# Side-chain replacements in a nanobody against a Micrococcales N-acetyltransferase

The starting nanobody covered a patch on a Micrococcales N-acetyltransferase that ran from a strand, through a short loop, onto a helical surface. Its centre was largely nonpolar, with arginines along the edge.

Target sequence: MDAHVTKHPEQDRYVLTVDGQERGELTYLTSDTTIELPHTFVDPALRGTGLGVRLVREALEDIRDTTDLRVIPTCPFIATWLLKNPEYRDLTRR

Starting nanobody: EVQLVESGGGVVQPGGSLRLSCVASRIDVRDTFMAWYRQTPGNQRDWLATILDDDDILYADSVKGRFTVSRDNAKNTVYLQMNSLRPEDTALYYCRDIGNDYWGQGTLVTVSS

Predicted structure:
Amino acid sequence: MDAHVTKHPEQDRYVLTVDGQERGELTYLTSDTTIELPHTFVDPALRGTGLGVRLVREALEDIRDTTDLRVIPTCPFIATWLLKNPEYRDLTRR
Amino acid sequence: EVQLVESGGGVVQPGGSLRLSCVASRIDVRDTFMAWYRQTPGNQRDWLATILDDDDILYADSVKGRFTVSRDNAKNTVYLQMNSLRPEDTALYYCRDIGNDYWGQGTLVTVSS
């Protein structure tokens, strides 16, 4: 299973590809100072594989490393993940 | 399952103020991210504000400085204080538990001269 997370700024989303096929996405809405994360989708056939977590983690790391934007976590999956992963919570405090 | 009940909506003149309440049951408002949204007919719900589990608060630019969120943990309640209301603030206002993806039924705010 060959999985990649890539940013597609032309579509305002991060895309999860698996074996060359799009299987998930994390969409965003930016302002001058914030990036809202309202929606995450992973193909139901990939549930339980850790790829949803990988999509969220890699997107958050990219935002951390390449922007100064403050994360607004309005997606249920991302919100639940941040509650369990406090080391990423500084992204909501920028 | 989570239950969220919004209240405090009504009719107010431009420049006026209202305070909305969202009473939660079967969850603790401290253990999740609680948010306010609003919706006008024919449009998607617009995010307004989120209060995080550590009491940090995030606001949409459209309401920053006019709307304030607070939480009363003893009453398991989240509030939206709306000041300097404008006709474009007329909407159905919803409370949401983001972590559990539950919505209240909404409370109507009408700003009309």

All structures and binding outcomes were computed predictions, and none was measured experimentally. Residues were numbered sequentially along each chain, without an antibody numbering scheme. Each trial made one replacement in the best design so far, called the reference.

## Trial 1: I57Y

Binder Ile57, in CDR2, only grazed target Arg70. Tyrosine was predicted to leave binding about the same, and the reference stood. Tyr57 hydrogen-bonded to Arg70 through its backbone, while the salt bridge from binder Asp54 to target Arg89 gave way to one from Asp56. The ring itself apparently contributed little.

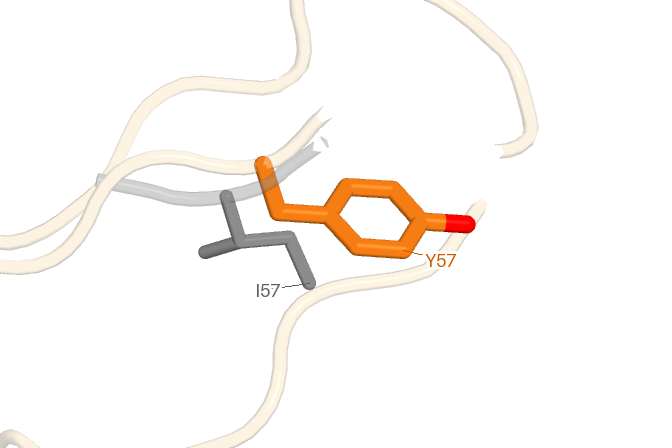
I57Y, in the close-up colours of gray for the old side chain, orange for the new and blue for target residues, none of which was near enough to draw here. Here and below, any dashes link polar atoms that lie close in one sampled model; the text goes by what most predictions agree on, which may be fewer bonds.

## Trial 2: L58S

Binder Leu58, in CDR2, packed against target Arg70 and Ile72. Serine was expected to enhance affinity greatly, and this design became the reference. Ser58 hydrogen-bonded to Arg70, and binder Asp56 gained packing against target Arg93. A small hydroxyl side chain probably suited the charged arginine better than a bulky hydrocarbon did.

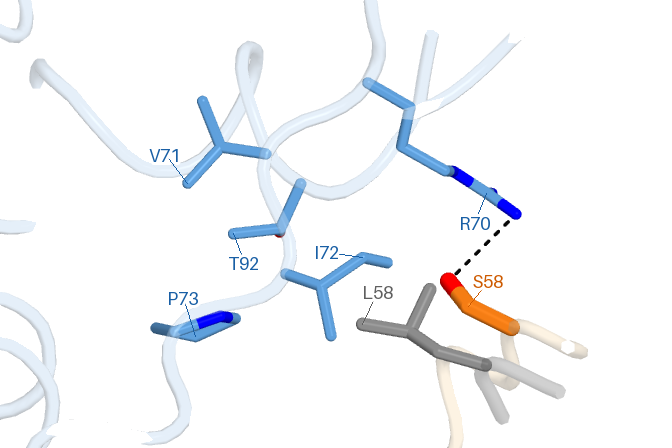
L58S with target Arg70, Ile72 and neighbouring residues.

## Trial 3: F33I

In CDR1, binder Phe33 lay against target Pro73, Ala79, Leu82, Leu83 and Arg89. Replacement with isoleucine was predicted to impair binding and was not kept. Ile33 reached only Ala79 and Leu83, suggesting that a smaller, branched side chain could not span this mostly nonpolar patch.

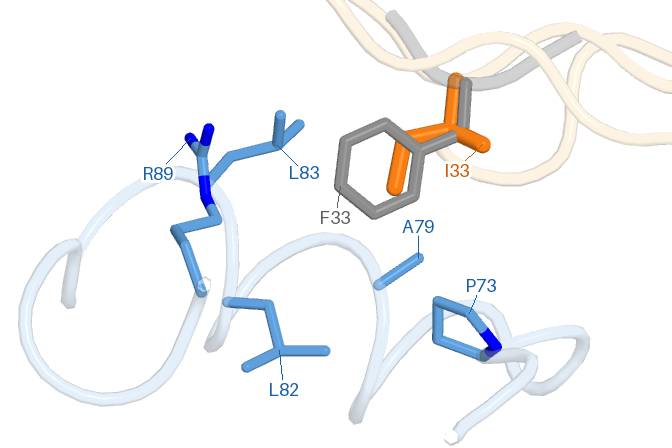
F33I with target Pro73, Ala79, Leu82, Leu83 and Arg89.

## Trial 4: R96H

Binder Arg96, in CDR3, donated a hydrogen bond to the backbone of target Thr74. A large reduction in affinity was expected with histidine, so arginine stayed. His96 made only marginal contact with Thr74, and binder framework residue Trp47 lost its packing there. Histidine was probably too short to make the bond.

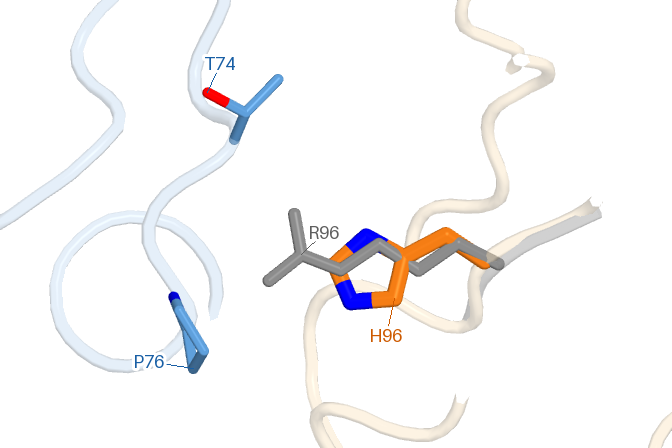
R96H with target Thr74 and Pro76.

## Trial 5: G99P

Binder Gly99, in CDR3, just brushed target Pro76, Ala79 and Thr80. Proline was predicted to improve binding and joined Ser58 in the reference. Pro99 packed against target Ala79 and Leu83. Its ring likely supplied nonpolar surface that glycine lacked, and may also have steadied the loop.

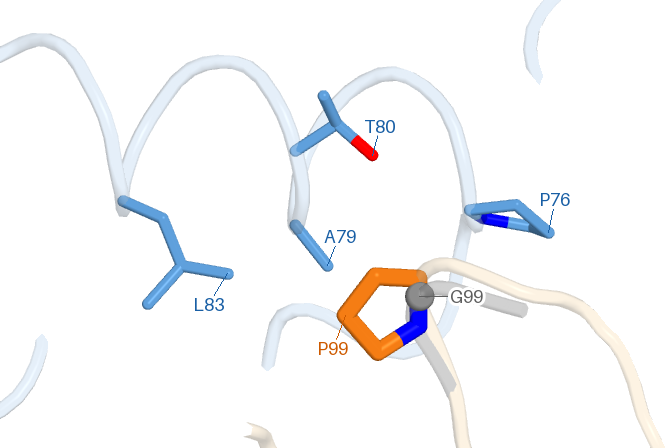
G99P with target Pro76, Ala79, Thr80 and Leu83.

## Trial 6: I98Y

Binder Ile98, in CDR3, rested on target Thr74 and Ala79. Tyrosine was predicted to impair binding severely and was discarded. The complex could not be modelled with confidence, so no new contacts could be assigned. The ring may have been too large for the space.

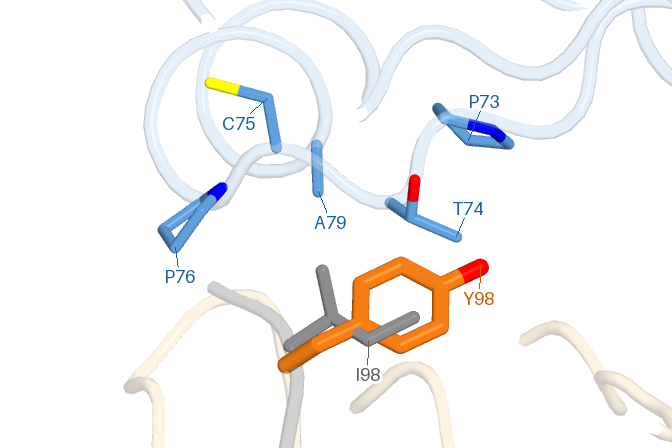
I98Y with target Thr74, Ala79 and neighbouring residues.

## Trial 7: F33S

Serine replaced binder Phe33, whose ring covered the target patch around Pro73, Leu82 and Leu83. This was expected to reduce affinity sharply, leaving the reference unchanged. Ser33 held no consistent contact with the target. The order of phenylalanine, then isoleucine, then serine suggested a need for broad nonpolar coverage.

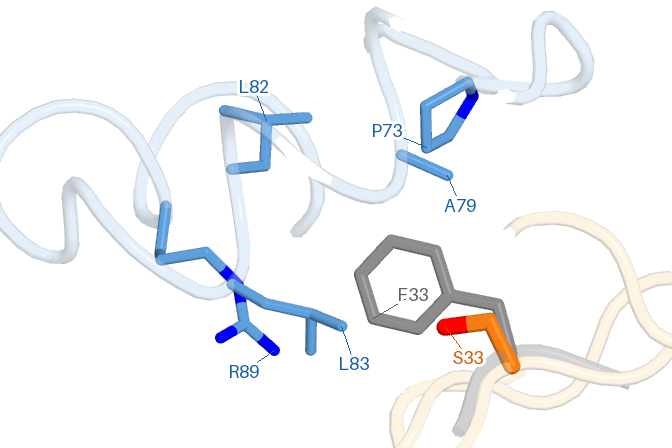
F33S with target Pro73, Ala79, Leu82, Leu83 and Arg89.

## Trial 8: P99R

Binder Pro99 contacted target Ala79 and Leu83. With arginine, predicted binding was essentially unchanged, and proline was retained. Arg99 packed only on Leu83, while binder Trp47 and Ile98 lost packing on target Thr74 and Ala79, respectively. The contacts did not explain why these losses were tolerated, but proline's rigidity did not seem essential.

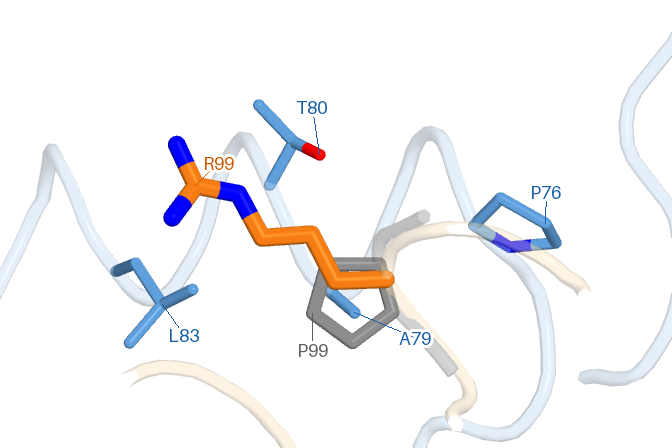
P99R with target Pro76, Ala79, Thr80 and Leu83.

## Trial 9: I98V

Binder Ile98, which bridged target Thr74 and Ala79, was shortened to valine. The replacement was expected to reduce affinity and was dropped. Val98 kept Thr74 but missed Ala79, probably because one carbon fewer left the space underfilled.

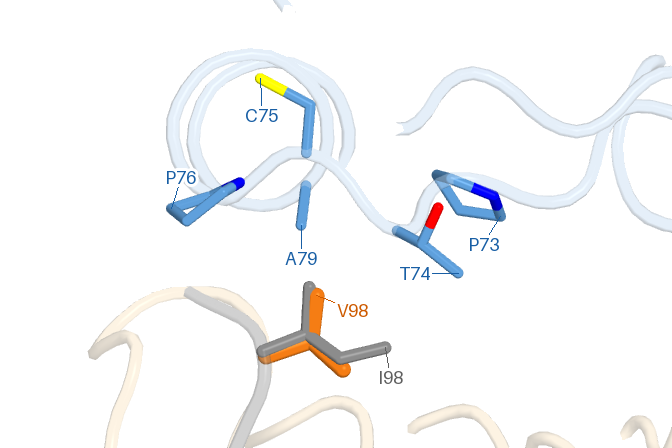
I98V with target Thr74, Ala79 and neighbouring residues.

## Trial 10: P99H

Histidine took the place of binder Pro99 against target Ala79 and Leu83. It was predicted to impair binding, and the reference held. His99 hydrogen-bonded to the Ala79 backbone and packed on Ala79, Thr80 and Leu83. However, binder Phe33, Asp53 and Ile98 lost packing on target Leu82, Leu83 and Ala79, respectively. The ring may have gained its contacts by unseating its neighbours, which flexible arginine did less.

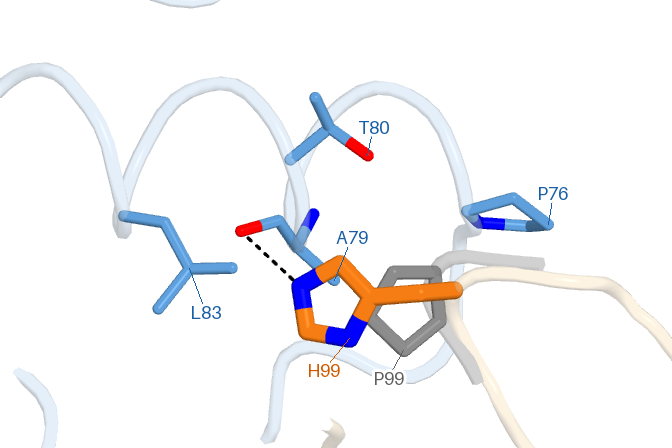
P99H with target Pro76, Ala79, Thr80 and Leu83.

## Trial 11: D31I

Binder Asp31, in CDR1, made only glancing contact with target Leu83. Isoleucine was expected to have little effect on affinity and was not adopted. Ile31 engaged Leu83 no more closely, so the position was probably too peripheral for a nonpolar side chain to help.

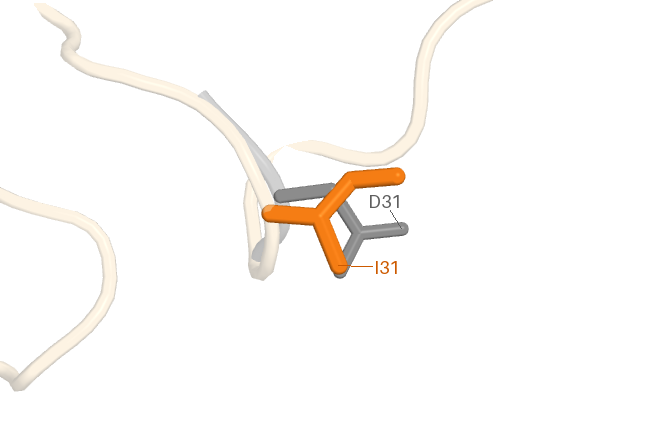
D31I, with no target residue close enough to be drawn.

## Trial 12: R96P

Proline replaced binder Arg96, the hydrogen-bond donor to the target Thr74 backbone. Binding was predicted to be greatly impaired, and the design was set aside. No reliable binding orientation emerged. As with histidine, loss of the long donor was a likely cause, and proline may also have distorted the start of CDR3.

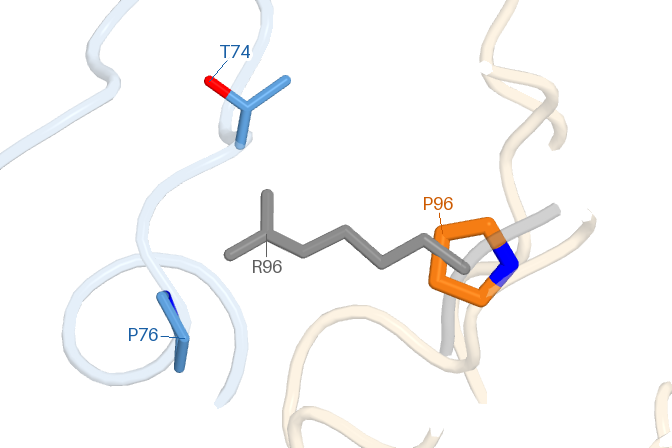
R96P with target Thr74 and Pro76.

## Trial 13: D53G

Binder Asp53, in CDR2, packed on target Leu83 and formed a salt bridge with target Arg89. Glycine was expected to enhance affinity and was carried forward with Ser58 and Pro99. Gly53 made no lasting target contact, and binder Asp54 also lost its salt bridge to Arg89. Binder Leu52 moved from target Thr92 onto Leu83 and Arg89, while Phe33 exchanged Arg89 for Thr92. Removing the side chain may have let the loop settle into nonpolar packing that outweighed the salt bridges.

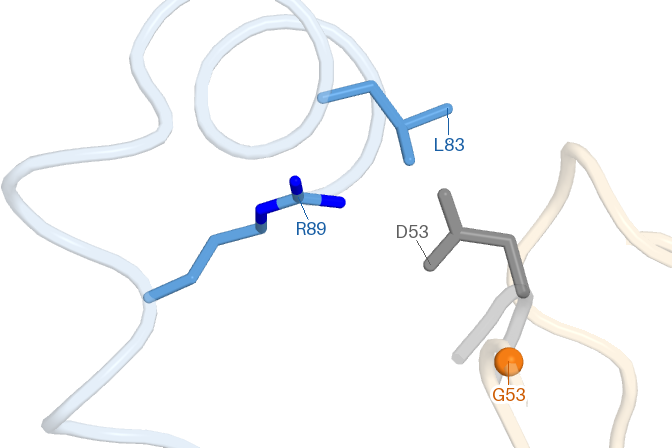
D53G with target Leu83 and Arg89.

## Trial 14: I98L

Binder Ile98, set against target Thr74 and Ala79, was exchanged for its isomer leucine. The prediction was for impaired binding, so isoleucine remained. Like valine, Leu98 contacted only Thr74. Since the volume was unchanged, branching pattern appeared to matter as well as size.

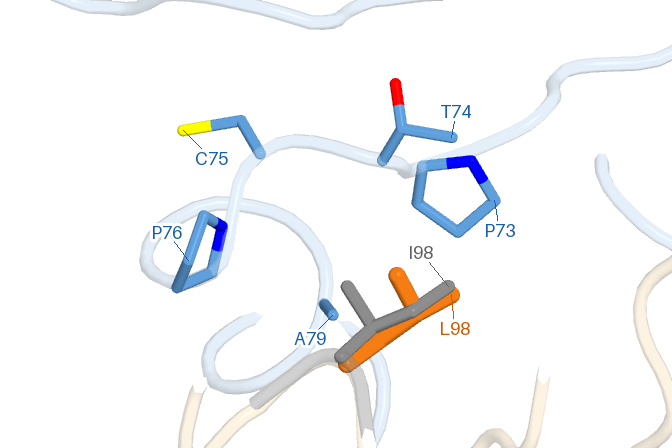
I98L with target Thr74, Ala79 and neighbouring residues.

## Trial 15: T32L

Binder Thr32, in CDR1, lightly touched target Leu83. Leucine was expected to reduce affinity and was not retained. Leu32 found no stable target contact, and adjacent Phe33 lost target Pro73, Leu82 and Thr92 while regaining Arg89. Binder Leu52 picked up contacts with Pro73 and Arg89. The cost was probably indirect, through displacement of Phe33.

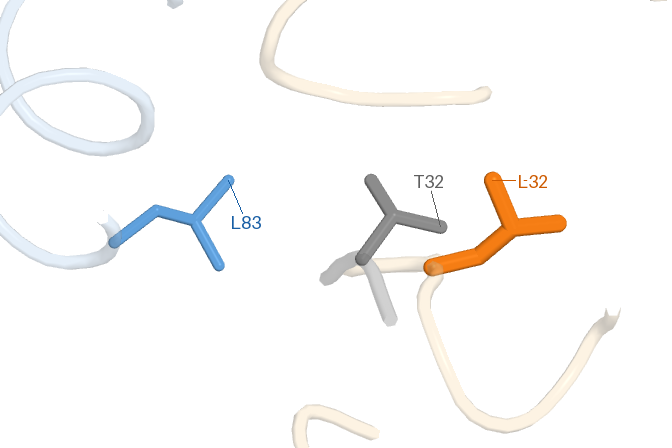
T32L with target Leu83.

## Trial 16: I57A

In this reference, binder Ile57 hydrogen-bonded to target Arg70 through its backbone. Alanine left predicted binding about level, and the reference was kept. Ala57 scarcely contacted Arg70, but binder Asp56 took up a backbone hydrogen bond to it while losing contacts with target Thr92 and Arg93. With tyrosine also neutral, the side chain here seemed to matter little.

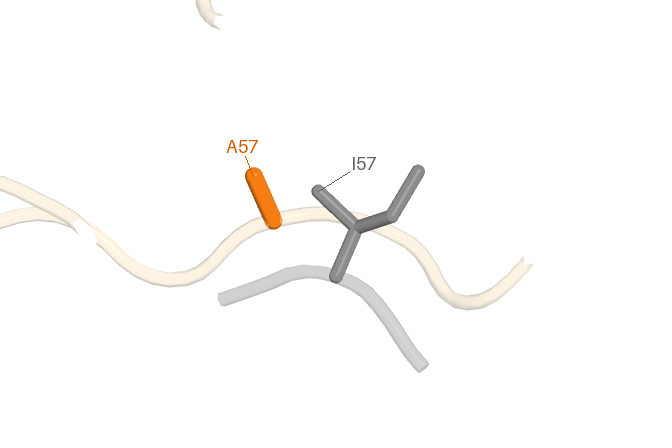
I57A, with no target residue near enough to be shown.

## Trial 17: S58R

Binder Ser58 hydrogen-bonded to target Arg70. Arginine was predicted to impair binding heavily and was rejected. Arg58 packed on target Arg70 and Ile72 and hydrogen-bonded to the backbone of target Arg93, but it placed a positive charge beside Arg70, and binder Ile57 lost its backbone bond there. Repulsion probably added to the cost of bulk suggested by leucine.

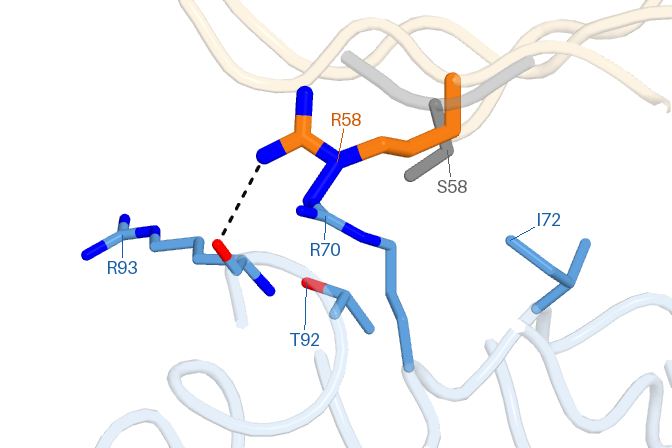
S58R with target Arg70, Ile72, Thr92 and Arg93.

## The best design

The best design combined L58S, G99P and D53G. It was predicted to bind far better than the starting nanobody, with a confidently modelled interface.

Final nanobody: EVQLVESGGGVVQPGGSLRLSCVASRIDVRDTFMAWYRQTPGNQRDWLATILGDDDISYADSVKGRFTVSRDNAKNTVYLQMNSLRPEDTALYYCRDIPNDYWGQGTLVTVSS

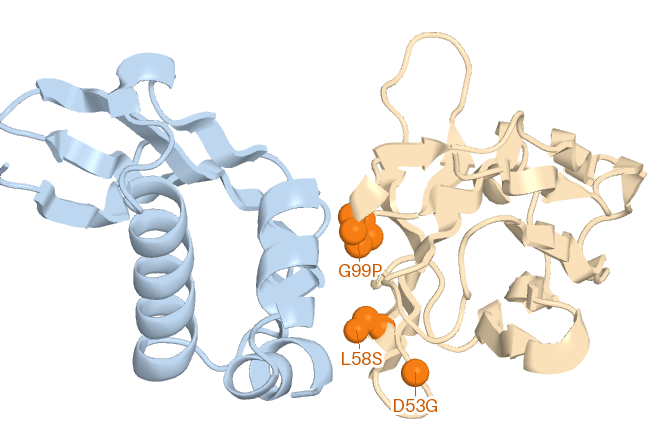
The whole final complex, with the target in pale blue, the binder in pale orange and side chains that differ from the start as orange spheres.

## What the predictions favored

The predictions favored nonpolar coverage of target Pro73, Ala79, Leu82 and Leu83, chiefly by an aromatic ring at binder position 33, supported by Leu52 and Pro99. Position 99 also accepted arginine, whereas glycine and histidine fared worse. Around target Thr74, the binder did best with the long hydrogen-bond donor Arg96 and with isoleucine at 98. Target Arg70 favored a small polar partner at binder position 58, and glycine at 53 was preferred to a salt-bridging aspartate. Binder Trp47, Asp56, Asp61 and Asp101 also made contacts but were never varied, while positions 31 and 57 tolerated the replacements tried.

The predictions argued against shrinking Phe33, enlarging its neighbour Thr32, replacing Arg96, reshaping Ile98, and placing bulk or positive charge at position 58. Extra contacts at one position were no guarantee of better predicted binding when neighbouring residues lost theirs.